Minibinder designs against a Sphingomonadales phosphohistidine phosphatase

A tryptophan on a loop stood out at this site on the target, a phosphohistidine phosphatase from Sphingomonadales. The site also held several arginines and lysines, along with a tyrosine, a leucine and prolines. Every structure and binding outcome here was predicted by computation, and none came from an experiment.

Target sequence: MKTLTLLRHAKSGWDDPVTRDFDRPLNAKGKRAAEAVGRNMRSLELAFDHVVASPAVRVGETLDAVVAGYGRTLAPVWERRIYLASAATLLDVVHELPAEAQRVLLVGHNPGLEDLVLMLVPATPAGLRALVEEKYPTATLAEMTFDIADWSAVAPGGGALSRFVRPRDLDPSLGPDER

Starting binder, the initial running best: MDDYEEYRRMLDEARRSGRPSEEAMERLRQLLMKMEKEMRMPDDDDKEDDMYTYLEAGKLALEQQ

Here is the predicted structure of the unmutated complex.
Amino acid sequence: MKTLTLLRHAKSGWDDPVTRDFDRPLNAKGKRAAEAVGRNMRSLELAFDHVVASPAVRVGETLDAVVAGYGRTLAPVWERRIYLASAATLLDVVHELPAEAQRVLLVGHNPGLEDLVLMLVPATPAGLRALVEEKYPTATLAEMTFDIADWSAVAPGGGALSRFVRPRDLDPSLGPDER
Amino acid sequence: MDDYEEYRRMLDEARRSGRPSEEAMERLRQLLMKMEKEMRMPDDDDKEDDMYTYLEAGKLALEQQ
Repeated sequence: MKTLTLLRHAKSGWDDPVTRDFDRPLNAKGKRAAEAVGRNMRSLELAFDHVVASPAVRVGETLDAVVAGYGRTLAPVWERRIYLASAATLLDVVHELPAEAQRVLLVGHNPGLEDLVLMLVPATPAGLRALVEEKYPTATLAEMTFDIADWSAVAPGGGALSRFVRPRDLDPSLGPDER
Repeated sequence: MDDYEEYRRMLDEARRSGRPSEEAMERLRQLLMKMEKEMRMPDDDDKEDDMYTYLEAGKLALEQQ
């Protein structure tokens, strides 16, 4: 059994926009949310043997904050194709994961992450997938399991969504701001 | 939003191709202009971030022509 855990980068700032989207940093709420996710990963005793991440600034800052809560390093392999990737491109990255990797963390961007979950996990009446259909928030962890021997066998409909952990699930004050 | 989903699909295909046709890039430009003119931002800042980021990616792709 292989486990693919997706993490959407945490909330970014709009107040002091940089010239390029690639360089947008986290805001303060985003840092707090990412740290809370890290603490939850620690309490759940999650472990990853391979980490692949978008090189965008907000993803790097998300990982830094997660590590602060998690208490262990996450040594990412930076993969430029994840930056603003579609689900199809994300699946290409997944198919190229090392065969020996069993528990992979992939850190990236929406809507590609949301679309990937909805591609890989079959629809069922009531379940965690319905939460993803509604919204995949920033700093949200989605864990999928596959009964496969090699990552090249990951296919549409072949996964089971085993966790979906939003910042609001950990601390209600970390939910979305009203507009 | 049919236009947004078509835009996303076309942008992804253009980025994967490396050599998108002139017709494909013109269609992408038309969709981008239409969405910027007619688009209603979602109530939710997480969903708004997705839209804005994807629109920015499309603008960058078109500028590289």

Mutated residues below are always the binder's, and the residues they touched are the target's.

The first design put glutamate in place of both Arg8, in helix 1, and Asp46, in helix 3. Binder Arg8 had rested on Pro111 and paired with Asp115. Asp46 had formed salt bridges with Lys11 and Lys135, touched Pro137, and hydrogen-bonded to Thr138 and, through its backbone, target Arg8. Predicted affinity fell. No reliable pose emerged, and either the charge reversal or the longer acid could have been responsible.

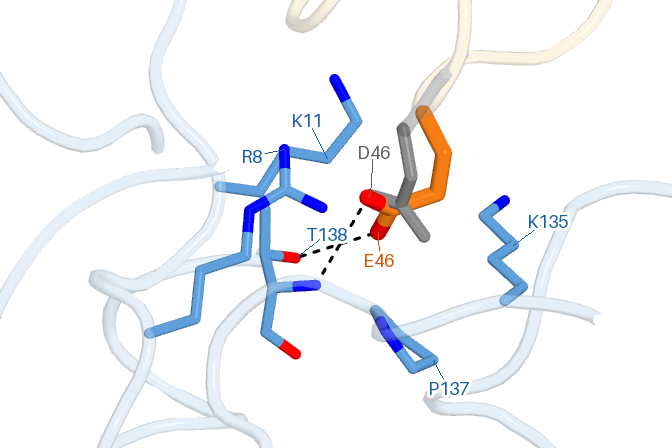
Glutamate (orange) in place of Asp46 (gray), with target Arg8, Lys11, Lys135, Pro137 and Thr138 in blue. Each close-up shows one of several predicted models, with close polar atoms joined by dashes; the discussion ignores those that don't recur across predictions.

Next came arginine in place of Thr53, a helix 3 residue that hydrogen-bonded to Arg24 and lay against Leu84. The design ranked lower and could not be placed with confidence. A long cation probably fitted poorly so near target Arg24.

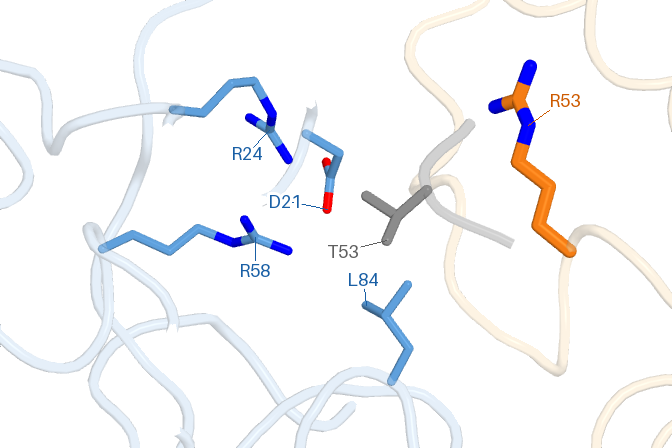
Arginine in place of Thr53, overlaid on the earlier pose, with target Asp21, Arg24, Arg58 and Leu84.

Methionine in place of Glu56 changed a helix 3 residue that only grazed Asp21. Predicted binding stayed about level, and the mutation was not kept. The pose was uncertain, but the acid appeared to contribute little.

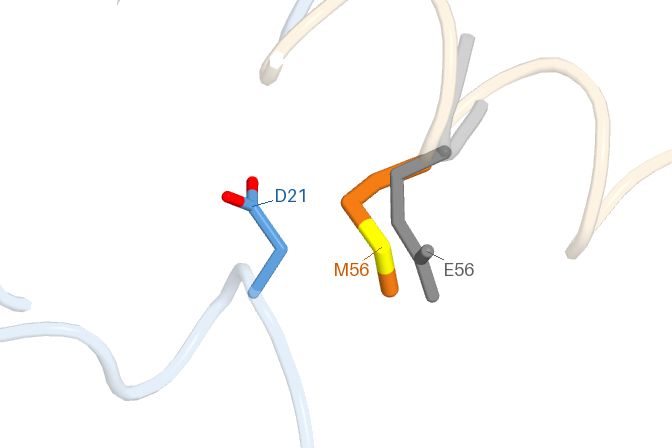
Methionine in place of Glu56, with target Asp21.

Another design combined methionine in place of Arg8, the partner of Pro111 and Asp115, with glycine in place of Asp45, which paired with Lys11 but sat near the like-charged Asp177. It was predicted to bind more weakly, with no dependable pose. Lost salt bridges, or glycine loosening the start of helix 3, might explain this.

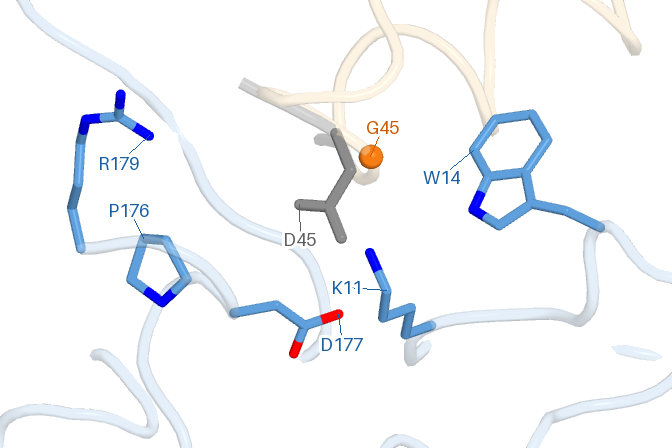
Glycine in place of Asp45, with target Lys11, Trp14, Asp177 and Arg179.

Lysine in place of Asp46, the acid bridging Lys11 and Lys135, came with serine in place of Asp50, which paired with target Arg8 and hydrogen-bonded to Asn110. Together they were predicted to diminish binding. No clear pose resulted, but removing acids and adding a cation plausibly clashed with this basic patch.

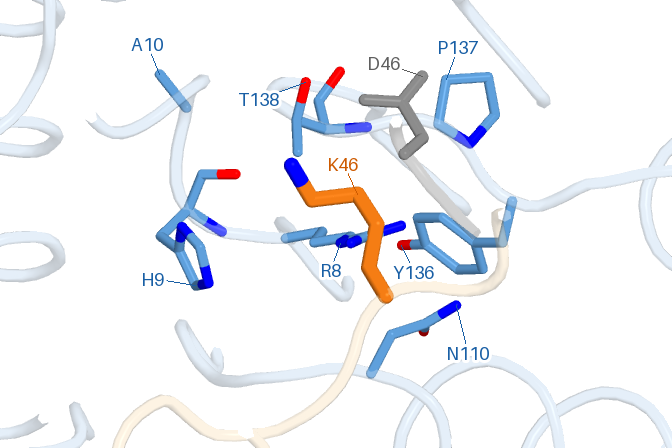
Lysine in place of Asp46, overlaid on the earlier pose, with target Arg8, Asn110, Pro137 and Thr138.

Threonine in place of Asp46 then altered that lysine-binding position alone. The design ranked lower than the start, still the running best. Its placement was unresolved, though a neutral side chain could not have kept the salt bridges.

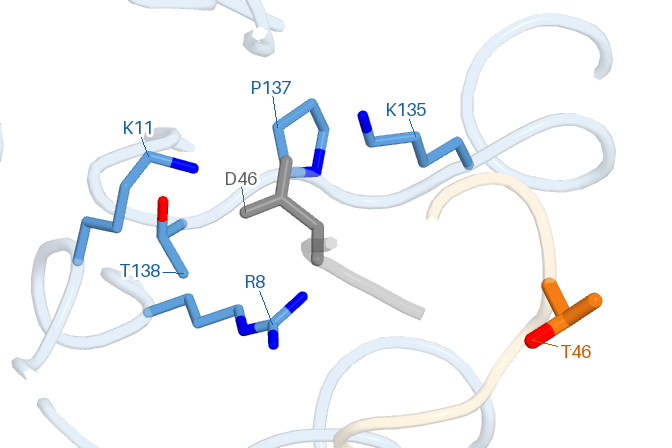
Threonine in place of Asp46, overlaid on the earlier pose, with target Lys11, Lys135 and Thr138.

Further along helix 3, lysine went in place of Tyr52, which leaned on Trp14, and glutamate in place of Leu60, which had no lasting contact. Predicted affinity rose, and this became the running best. Lys52 still lay against Trp14, while Glu60 met Arg20 and hydrogen-bonded to the Asp21 backbone. Binder Asp49 traded its salt bridge with target Arg8 for a hydrogen bond to Trp14, and binder Tyr54 reached Leu84. The new foothold at Glu60 may have helped, although neither mutation was tried alone.

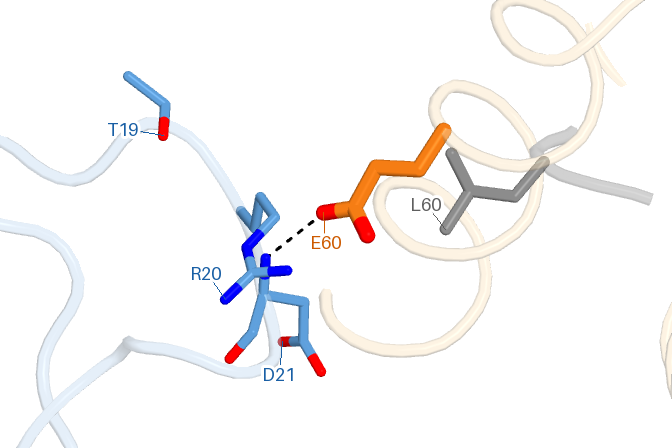
Glutamate in place of Leu60, with target Thr19, Arg20 and Asp21.

Alanine in place of Pro42, a loop residue without a steady partner, was paired with aspartate in place of Glu56, which now touched Asp21. The design ranked far lower and gave no trustworthy pose. Proline may have braced the loop before helix 3, or the shorter acid may have been repelled by target Asp21.

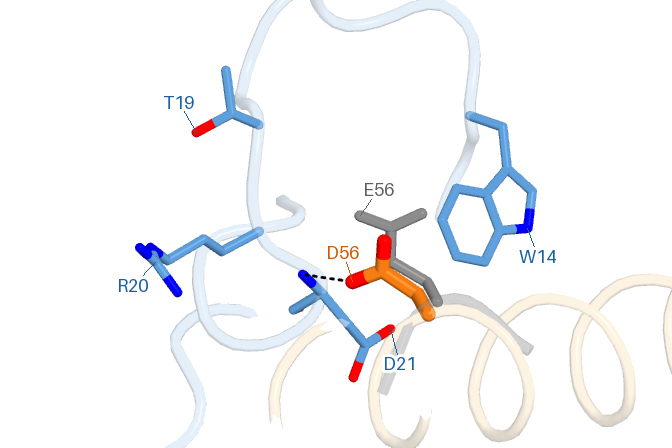
Aspartate in place of Glu56, with target Trp14, Thr19, Arg20 and Asp21.

Methionine in place of Arg8 and lysine in place of Glu56 changed residues resting on Pro111 and Asp21, respectively. Predicted affinity was essentially unchanged, so the running best stood. Met8 kept Pro111, and Lys56 spread over Trp14, Arg20 and Asp21 while hydrogen-bonding to the Thr19 backbone. The added contacts did not translate into a gain.

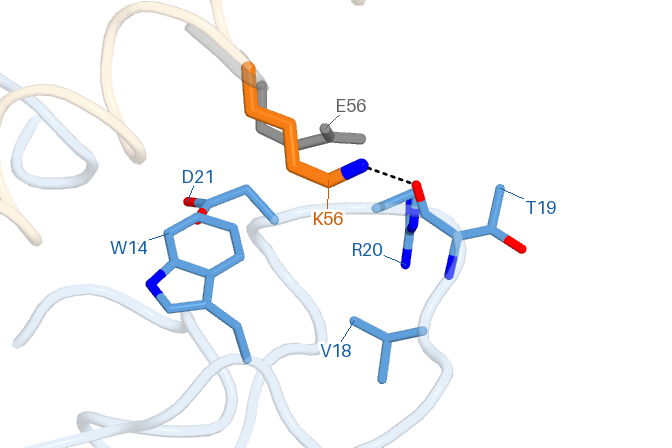
Lysine in place of Glu56, with target Trp14, Thr19, Arg20 and Asp21.

The next design carried leucine in place of Met10, proline in place of Asp43 and asparagine in place of Lys52. Only Lys52 had a steady contact, with Trp14. These mutations were predicted to weaken binding. Pro43 made a backbone hydrogen bond with Arg179 and Asn52 still touched Trp14, but binder Asp49 lost its hydrogen bond to that tryptophan. Short, polar asparagine perhaps covered the ring less well.

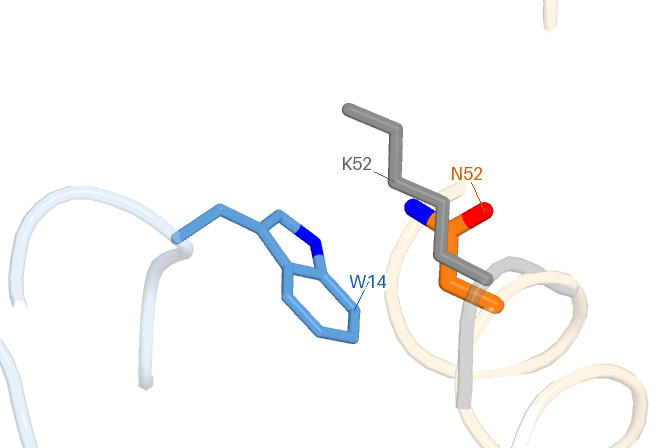
Asparagine in place of Lys52, with target Trp14.

Leucine in place of Arg8, which touched Pro111, accompanied phenylalanine in place of Asp49, which bonded to Trp14 and paired with Arg24. Predicted affinity fell sharply, and no convincing pose remained. Since position 8 had tolerated methionine alongside Lys56, the bulky ring in a polar niche seemed the likelier cause.

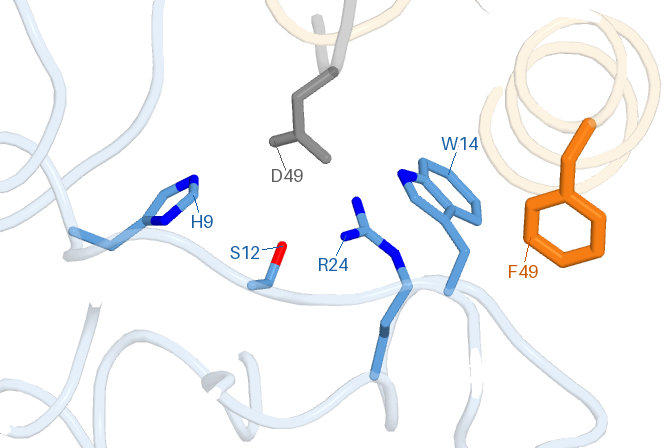
Phenylalanine in place of Asp49, overlaid on the earlier pose, with target Ser12, Trp14 and Arg24.

Methionine in place of Arg16, phenylalanine in place of Tyr54 and asparagine in place of Glu60 came together. Arg16 had brushed Ala88 and Thr89, Tyr54 had covered Leu84 and Pro111, and Glu60 had held Arg20 and Asp21. The design ranked lower. Met16 and Asn60 found no stable partners, and Phe54 kept only Pro111. Losing the foothold at position 60 was a plausible cost.

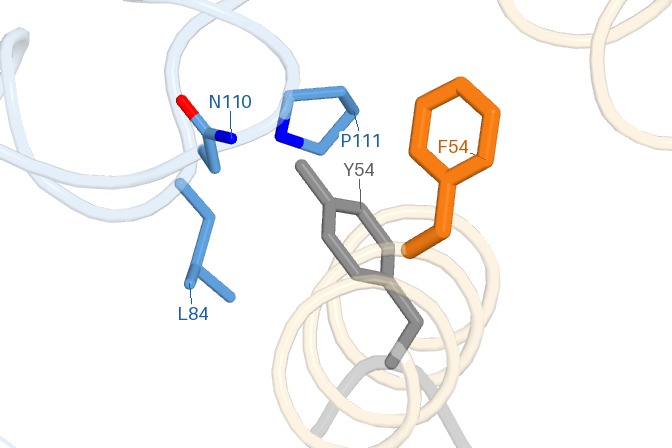
Phenylalanine in place of Tyr54, with target Leu84, Asn110 and Pro111.

Asparagine in place of Asp46 put an amide where the acid had paired with Lys11 and Lys135 and bonded to the Thr138 backbone. This design was predicted to bind more weakly. Asn46 still lay against Lys135 but lost those polar links. With size nearly unchanged, the result pointed to charge.

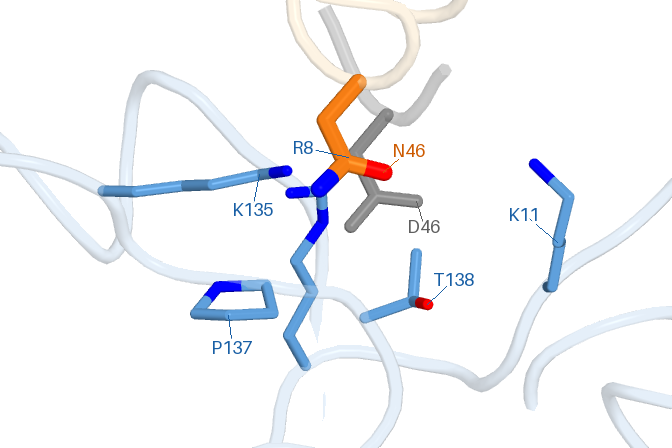
Asparagine in place of Asp46, with target Lys11, Lys135 and Thr138.

In helix 1, leucine went in place of Arg15, which hydrogen-bonded to the backbones of Tyr83 and Leu84. This single mutation was predicted to strengthen binding greatly and entered the running best. Leu15 nestled against both residues, and binder Asp12 gained contact with Ala85. That largely nonpolar patch probably suited a compact hydrocarbon better than a flexible cation, which is costly to strip of water.

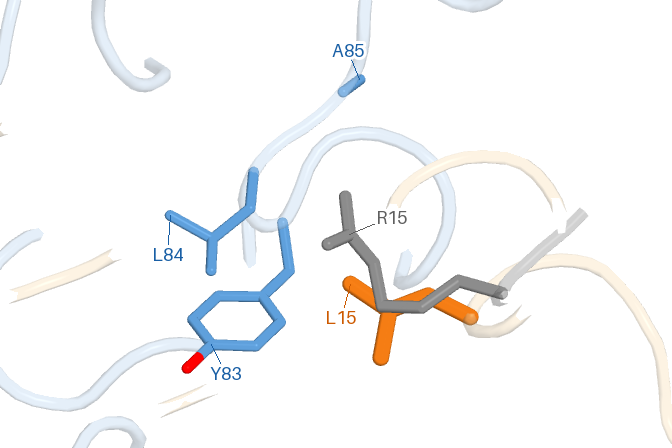
Leucine in place of Arg15, with target Tyr83, Leu84 and Ala85.

Helix 3 then received asparagine in place of Lys47, valine in place of Asp50 and leucine in place of Glu60. Lys47 had only skimmed Glu134, Asp50 had engaged target Arg8 and Asn110, and Glu60 had held Arg20 and Asp21. The design ranked much lower, without a settled pose. Nonpolar side chains presumably could not replace the acids beside these arginines.

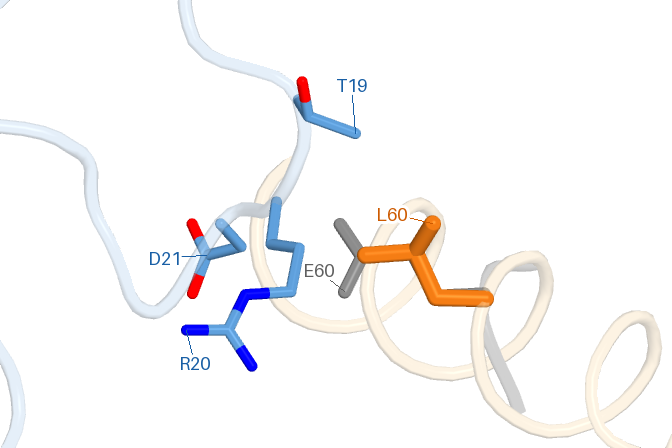
Leucine in place of Glu60, overlaid on the earlier pose, with target Thr19, Arg20 and Asp21.

Serine in place of Thr53, which contacted Arg24 and Leu84, was combined with methionine in place of Glu56, by now resting on Trp14. The pair was predicted to boost binding and was carried forward. Ser53 hydrogen-bonded to Asp21 and Arg58, and Met56 lay across Trp14, Arg20 and Asp21. Binder Asp45 also paired with Lys11, and binder Asp49 bonded to Ser12. Methionine alone had made little difference earlier, so the gain may have depended on serine or on the intervening mutations.

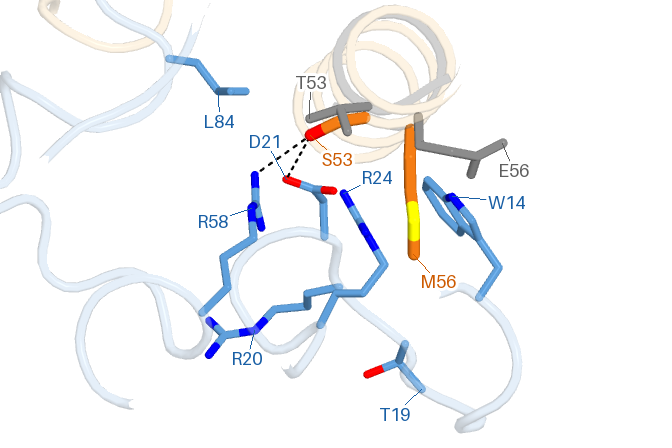
Serine in place of Thr53 and methionine in place of Glu56, with target Trp14, Arg20, Asp21 and Arg58.

Histidine in place of Glu13, asparagine in place of Asp49 and phenylalanine in place of Tyr54 followed. Glu13 had no regular partner, Asp49 engaged Ser12, Trp14 and Arg24, and Tyr54 covered Leu84 and Pro111 while bonding to the Leu84 backbone. The design was predicted to bind more tightly and became the running best. His13 made no steady contact, Asn49 kept only the hydrogen bond to Trp14, and Phe54 kept the packing. The contacts did not explain the gain, though cheaper burial of less polar groups was one possibility.

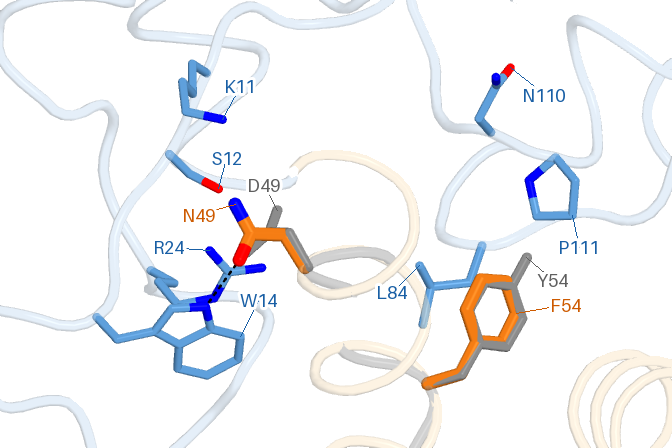
Asparagine in place of Asp49 and phenylalanine in place of Tyr54, with target Trp14, Arg24, Leu84 and Pro111.

That design was the best overall and ranked far higher than the start. It carried the new binder residues His13, Leu15, Asn49, Lys52, Ser53, Phe54, Met56 and Glu60, and its interface was modelled with confidence.

Final sequence: MDDYEEYRRMLDHALRSGRPSEEAMERLRQLLMKMEKEMRMPDDDDKENDMKSFLMAGKEALEQQ

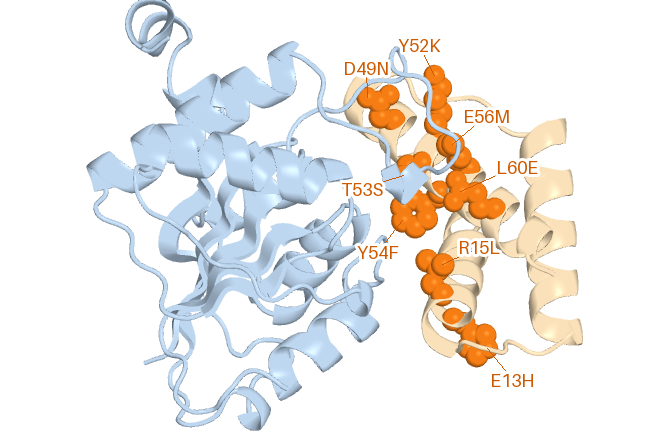
The final complex, with the target pale blue, the binder pale orange and side chains differing from the start as orange spheres.

The predictions favored a binder that met the target's basic patch with acids and its nonpolar patch with hydrocarbon. The clearest evidence supported aspartate at binder position 46, between target Lys11 and Lys135, and leucine at 15, against target Tyr83. Binder Asp12, bonded to target Ser86 and Thr89, and binder Asp44, paired with target Lys135, also contributed contacts but were never varied.

Less certainly, because the mutations came in groups, the predictions favored aspartate at 50 facing target Arg8, glutamate at 60 beside target Arg20 and Asp21, a small hydroxyl side chain at 53, and an aromatic ring at 54 over target Leu84 and Pro111. Around target Trp14, they preferred a small hydrogen-bonding residue at 49 and long side chains at 52 and 56. They disfavored designs that replaced the acids at 46, 50 or 60, put bulk at 49 or 53, or shortened the acid at 56 while removing binder Pro42.